User: The target is an anti-sigma factor from Parabacteroides, possibly a single domain of it.

Target sequence: MELSGEAYFEVRRNEKVPFVVKTSKVDIKVLGTEFNVSAYEEEADFEVALLKGSVLLESSRLREPHSMKPGEMVYFKDGQYYSGLIQNPDYFKWKEGLICFQNEPISDIMDKLSLYFDVKIQHRNQAFLKERYTGKFRSKDGVEQVLKVLQMEHHFRYVKDNEQNVITIK

Starting minibinder: RALLVLKLDAPPADADPSDPADIFARIHLRYPRGARPADGILTLVIGQTADGRRFAVLYDADGRVVEVVWDEASLRRLFERLWRR

Modelled complex:
Amino acid sequence: MELSGEAYFEVRRNEKVPFVVKTSKVDIKVLGTEFNVSAYEEEADFEVALLKGSVLLESSRLREPHSMKPGEMVYFKDGQYYSGLIQNPDYFKWKEGLICFQNEPISDIMDKLSLYFDVKIQHRNQAFLKERYTGKFRSKDGVEQVLKVLQMEHHFRYVKDNEQNVITIK
Amino acid sequence: RALLVLKLDAPPADADPSDPADIFARIHLRYPRGARPADGILTLVIGQTADGRRFAVLYDADGRVVEVVWDEASLRRLFERLWRR
């Protein structure tokens, strides 16, 4: 059985009641935190982002426990640990039904739209894929609303085949 | 593989029993792979009642109650269902 997905945690500070999130990569020990865990199979990597509070990461792959700072993001790639800064904190508004992009390549945006809206996207405009976009969308508005807004700032066309659930970008 | 396991010990001795819901955690879940819901952000709230009974409530994207569980075994089954699709 395989688990895949993303979860945003808001954990009340309580020094007497430990809160531990156990994963195949790390144990995430928290105290009064807001943090995000991403573990999608399509991405192959595991990611933890700390927005508020205290997180201690423990794993057999770490020489010693890692204490995360707010604003820090930790990801595991090819069996190795990496640490960096959260680049787009608005991303975590996904828990409120918002899809937020900040200076993001259209290729990455299209991959996320395909995932979020469960639609196949075929690309026939390679120059468009290299462009970048900043903007916010509501999930409830649907994928075509995203494409229509993108068309206001980018030159492309699309055709939706509802029977095959495919969108072709031209 | 990601395996989410929540471990909640006994309620803290200084919890306010007069609070109708002493909330320990709120967890927002983007529905997992495959048959991903187009609108599916689920919210799991974990806490205790004023008389110390532990509970978890699962809310749908509209804030409606989908399920309530009152014991650790039921909570584990709920987590397994949410993450085994």

Advisor: All structures and binding effects here are computed estimates, untested by experiment.

User: What does L3→W + V5→E + K7→P + H28→F do to the binder? L3 and K7 only graze the target, V5 contacts its K22, and H28 lies against its Y8, W94 and K95 while hydrogen-bonding to E10.

Advisor: This variant ranks better and becomes the best design so far, keeping all four swaps. The pose shifts, and binder R1, W3 and E5 form backbone hydrogen bonds with target S24, K22 and V20. F28 trades the E10 hydrogen bond for packing, while P7 makes little contact. Fuller strand pairing probably helps, though no single swap can take the credit.

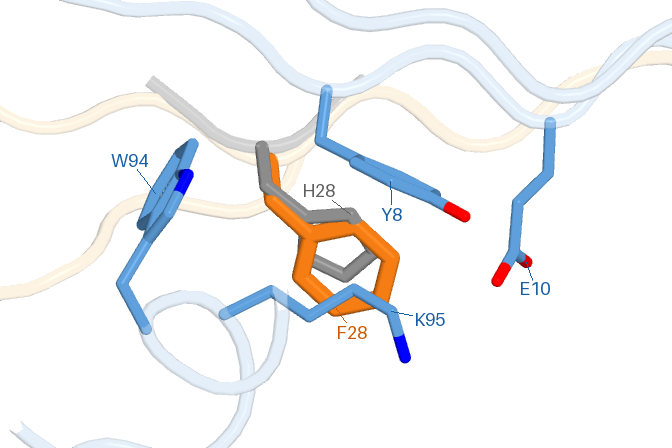
H28→F beside target Y8, E10, W94 and K95, with the old side chain gray, the new one orange and target residues blue. The close-ups each come from a single predicted structure, whose polar contacts are dashed; the text counts only contacts that most of the models share.

User: And L6→Y + F24→E + I46→F + Q48→V? F24 covers target V11, N14, V17 and F19; the others make little or no contact.

Advisor: The ranking is essentially unchanged, so none is kept. Y6 reaches target V17 and F19, and F46 also meets F19, perhaps offsetting the packing that E24 gives up.

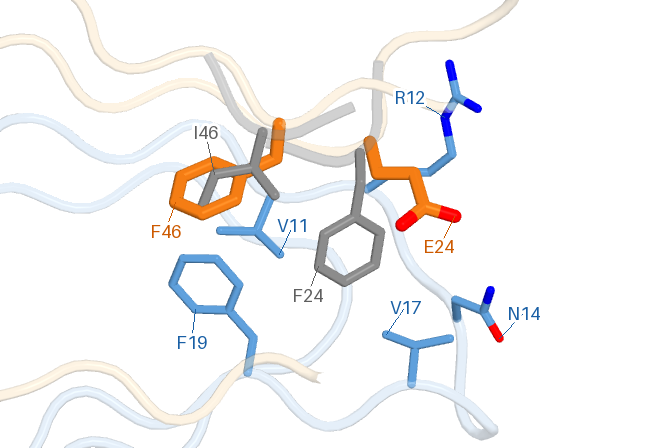
F24→E and I46→F near target V11, V17 and F19.

User: What about I27→L + R30→A? I27 rests on target F9. R30 forms a salt bridge with target E6, lies against W94 and Y116, and hydrogen-bonds to Y40 and Y91.

Advisor: The calculation strongly disfavors it and finds no reliable binding arrangement. Alanine cannot supply arginine's charge or reach, a plausible cause, though leucine may also fit poorly.

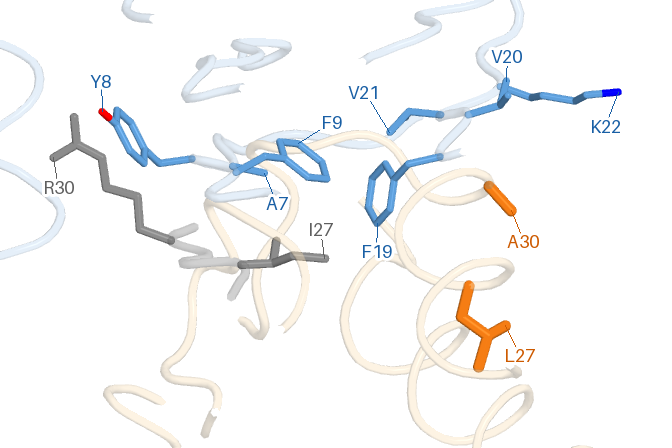
R30→A and I27→L overlaid on the earlier pose, near target A7, Y8 and F9.

User: How does R26→L + R54→N fare? R26 has a salt bridge to target E10, and R54 touches target V17.

Advisor: It ranks worse. L26 keeps the backbone bond to E10 but cannot pair with its charge, and N54 loses contact. Either loss could matter.

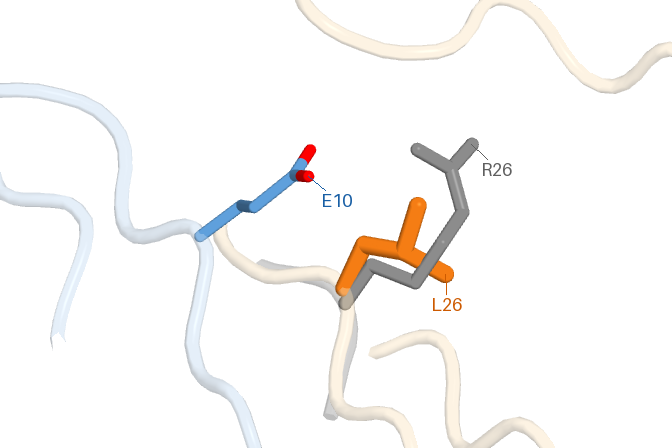
R26→L beside target E10.

User: Take W3→Q + F28→L + F79→R + R84→Y. W3 pairs with target K22, F28 contacts target Y8, E10, W94 and K95, F79 meets target F9, and R84 is peripheral.

Advisor: This ranks much worse. The pose moves, the first strand's backbone bonds come apart, L28 loses target E10 and W94, and R79 leaves F9. Removing three aromatic side chains probably costs too much packing.

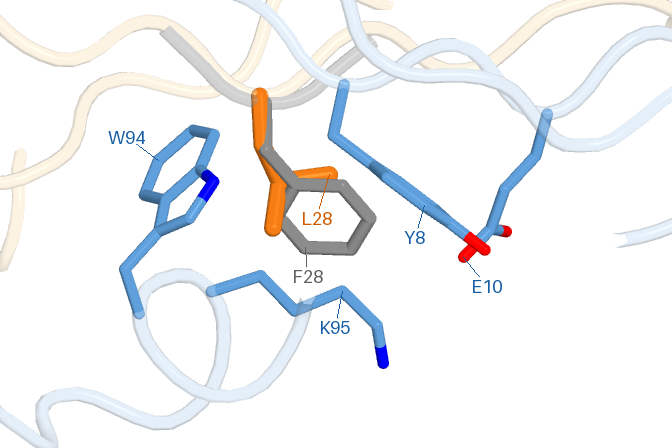
F28→L among target Y8, E10, W94 and K95.

User: And W3→E + I27→Y + R30→W + R85→F? The old residues contact target K22, F9, the E6 region and M1, respectively.

Advisor: It is heavily disfavored, and the complex cannot be modeled with confidence. Bulky rings at binder 27 and 30 may crowd the paired strand, and tryptophan cannot form the salt bridge.

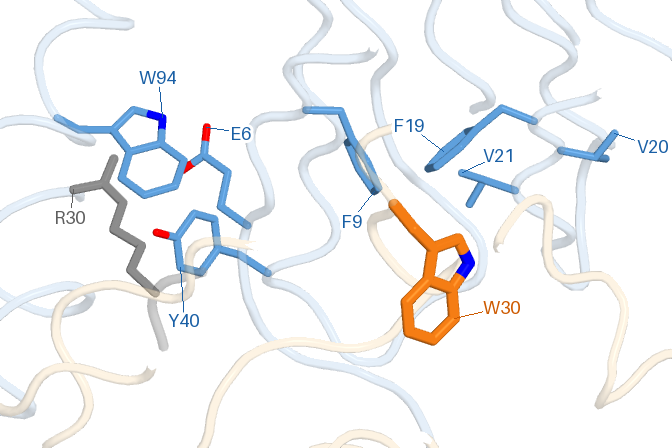
R30→W overlaid on the earlier pose, near target E6, Y40 and W94.

User: What happens with R30→H + I46→L? R30 holds target E6 and nearby aromatics, while I46 has no stable contact.

Advisor: The variant ranks far worse. H30 still touches target E6, W94 and Y116, and L46 gains F19, but the salt bridge and Y91 hydrogen bond disappear. Histidine, shorter and mostly neutral, seems a poor substitute.

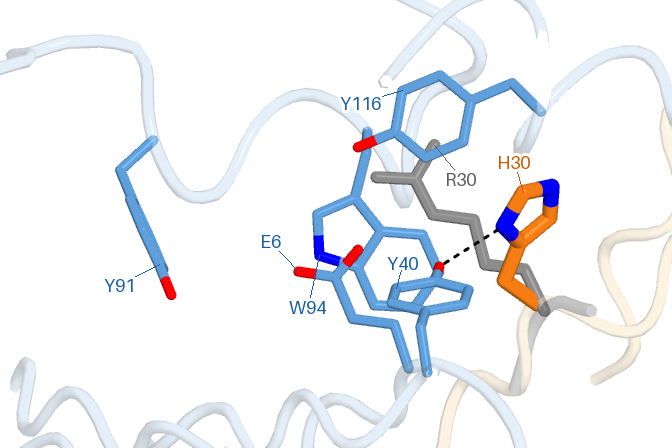
R30→H among target E6, Y40, Y91, W94 and Y116.

User: How about F24→H + F28→H + R30→K + P32→L? F24 covers the patch around target F19, F28 sits by Y8, R30 pairs with E6, and P32 touches Y40 and L115.

Advisor: The calculation disfavors it. H28 regains the hydrogen bond to target E10, and K30 keeps the E6 salt bridge but loses Y40, Y91 and Y116. Charge alone may not replace arginine's branched tip, although H24 and L32 also shed packing.

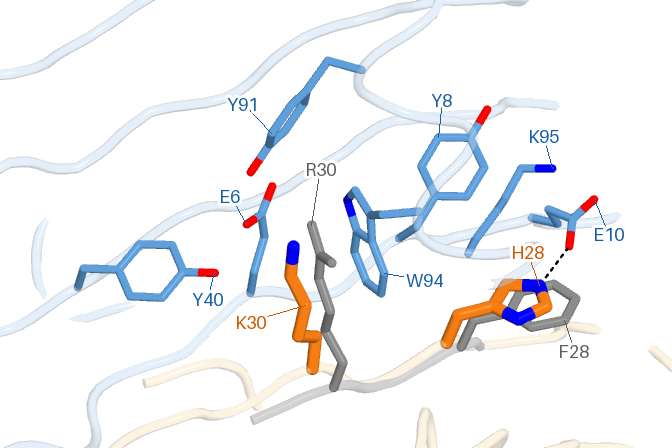
R30→K and F28→H near target E6, Y8, E10 and W94.

User: And I27→W + P32→L, where I27 meets target F9 and P32 meets target Y40 and L115?

Advisor: It ranks far worse, with no dependable model of the complex. Tryptophan may be too large here, and replacing proline may loosen the binder's loop.

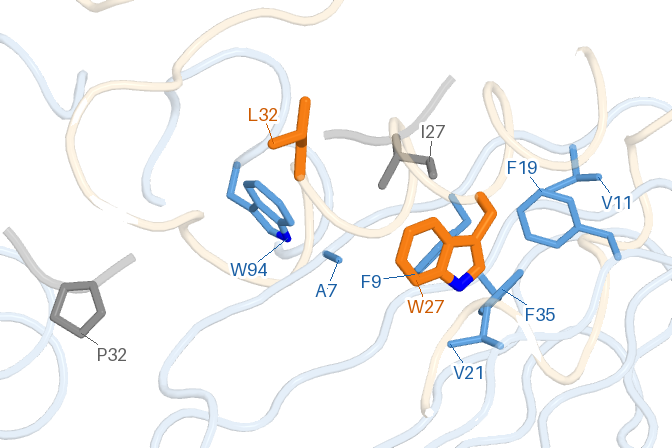
P32→L and I27→W overlaid on the earlier pose, near target A7, F9 and F19.

User: What of Y31→D + L82→F? Both old residues just brush the target around its L3.

Advisor: That ranks worse. Neither new residue makes stable contact, and binder F24 and L29 lose some packing. The local contacts do not clearly explain this result.

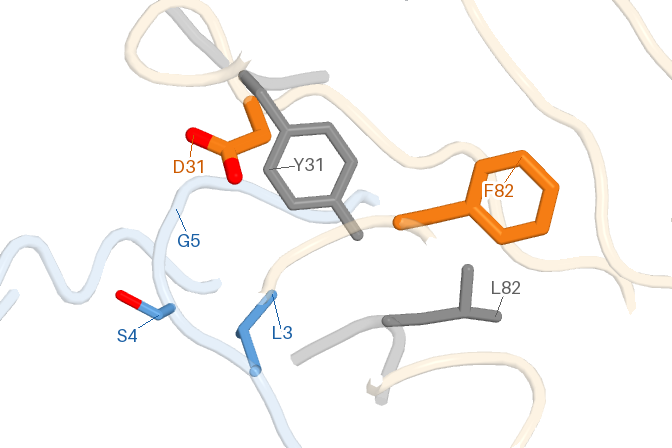
Y31→D and L82→F near target L3, S4 and G5.

User: Consider A2→Y + R33→K + R54→Y + F79→L. A2 grazes target V21 to T23, R33 contacts target F117 and D118, R54 meets V17, and F79 meets F9.

Advisor: It is disfavored. Y2 gains a backbone bond to target L3 and packing on V21 and T23, but the other three lose their original partners. Binder L29 and W83 also leave target A7, and these losses apparently outweigh the gain.

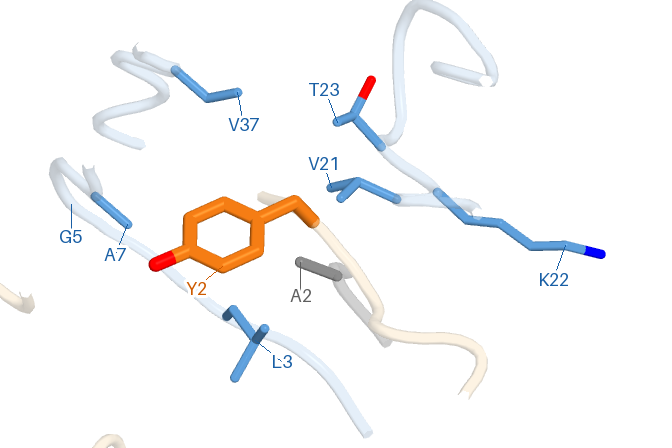
A2→Y near target L3, V21 and T23.

User: And E5→Q + D22→R + F28→V + L29→K? E5 pairs with target V20, D22 forms a salt bridge with target R12, F28 lies by Y8, and L29 touches A7.

Advisor: The ranking is much worse. Binder R22 puts a like charge near target R12, K29 trades nonpolar packing for a hydrogen bond to target S4, and V28 covers less. The first strand also loses its backbone bonds, so several causes are plausible.

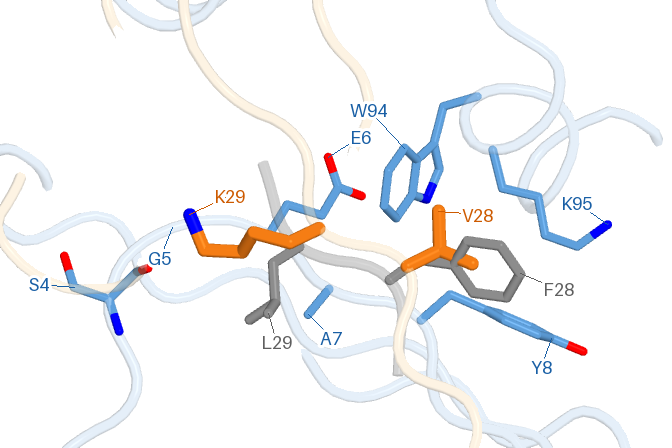
F28→V and L29→K near target S4, A7, Y8 and W94.

User: What does L4→I + L6→Y do? L4 contacts target F19, and L6 skims target V17 and P18.

Advisor: The calculation favors it, and both swaps carry into the new best design so far. I4 touches target F9 as well as F19, and Y6 covers V17 and F19, probably filling this hydrophobic patch better. Y6 made those contacts in the earlier variant that ranked level, so its effect may depend on the accompanying swaps.

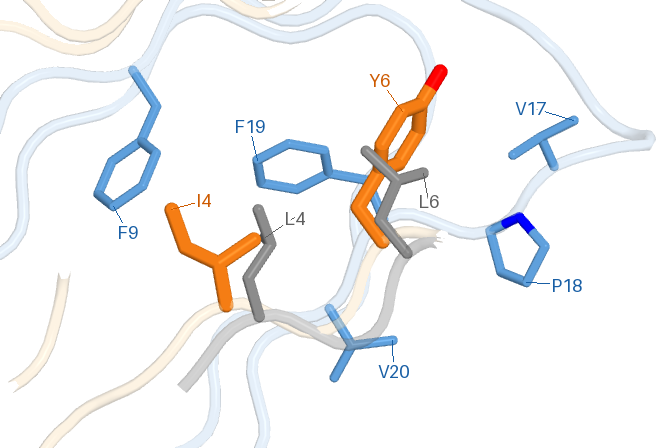
L4→I and L6→Y near target F9, V17 and F19.

User: How does R26→K + F28→V compare? R26 has its salt bridge to target E10, and F28 now rests on target Y8 and K95.

Advisor: It ranks far worse, and the pose shifts. K26 loses the salt bridge despite its charge, while V28 touches target W94 and K95 but no longer packs against Y8. Both shorter side chains may lack the needed reach.

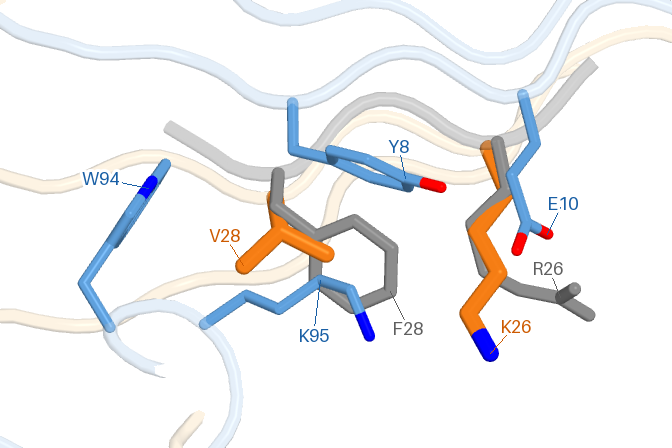
F28→V and R26→K near target Y8, E10, W94 and K95.

User: And W3→L + E5→N + S74→A + W83→L? W3 and E5 flank target K22, S74 has no stable contact, and W83 spans target G5, E6, A7, V37 and A39.

Advisor: This is disfavored. Binder L3 and N5 keep their backbone bonds but lose packing on target K22, and L83 touches only target L3. The smaller side chains probably leave too much surface uncovered.

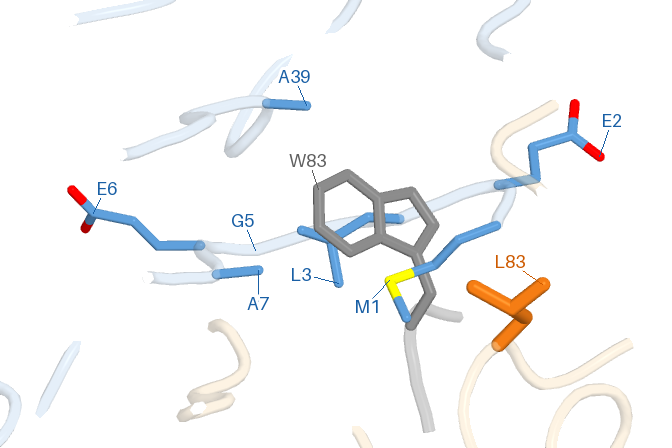
W83→L near target L3, G5, E6, A7 and A39.

User: What about F24→W + F28→I? F24 now lies against target R12, and F28 against target Y8 and K95.

Advisor: The calculation strongly disfavors it. W24 keeps only its backbone bond to target R12, and binder R1 loses its bond to S24. I28 retains its partners and adds W94, so the contacts hardly explain so large a drop. A flat ring may simply fit position 28 better.

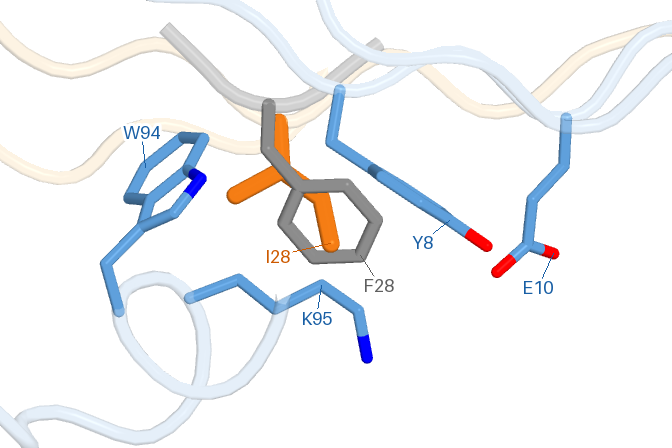
F28→I among target Y8, E10, W94 and K95.

User: And I4→R + A38→F? I4 sits on target F9 and F19, while A38 has no stable contact.

Advisor: It ranks far worse. Neither new residue holds the target, the pose moves, and the first strand loses its backbone pairing. A charged side chain likely suits this hydrophobic patch poorly.

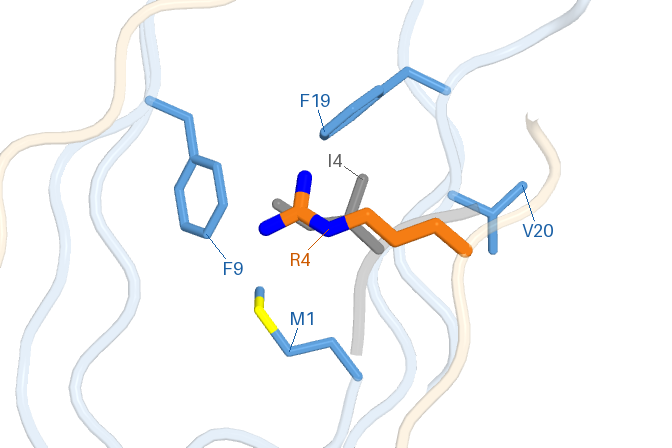
I4→R near target F9, F19 and V20.

User: Which design is best overall, and what does this target want?

Advisor: The best carries L3→W + L4→I + V5→E + L6→Y + K7→P + H28→F and ranks far better than the start, with a confidently predicted interface.

Final sequence: RAWIEYPLDAPPADADPSDPADIFARIFLRYPRGARPADGILTLVIGQTADGRRFAVLYDADGRVVEVVWDEASLRRLFERLWRR

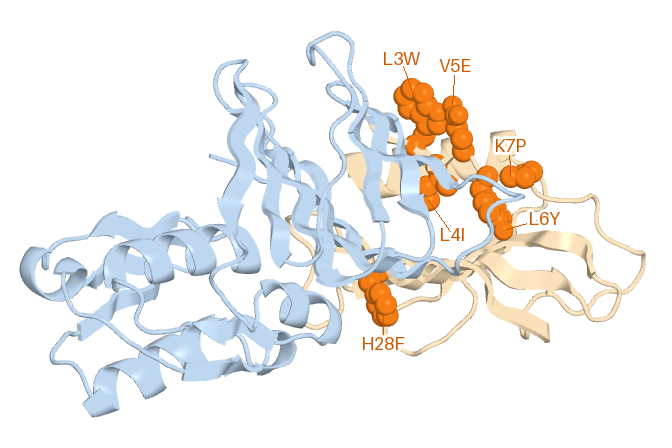
The final complex, with the target pale blue, the binder pale orange and side chains that differ from the start as orange spheres.

The predictions favor two paired strands: binder residues 1 to 5 along target V20 to S24, and binder 24 to 30 along target E6 to R12. Between them, compact hydrophobic I4 and I27 and aromatic Y6 and F79 cover the patch formed by target F9, V17 and F19. Large rings are favored at binder W3 against target K22, F28 against Y8 and K95, and W83 over G5 to A7. Binder D22, R26 and R30 complement the charges of target R12, E10 and E6, with R30 also lying against W94 and Y116.

The calculations argue against charge at binder 4 or 29, bulky rings at 27, aliphatic residues at 28, shrinking W3 or W83, and replacing R26 or R30, even with lysine. Because every variant combines swaps, these preferences for individual positions remain inferences.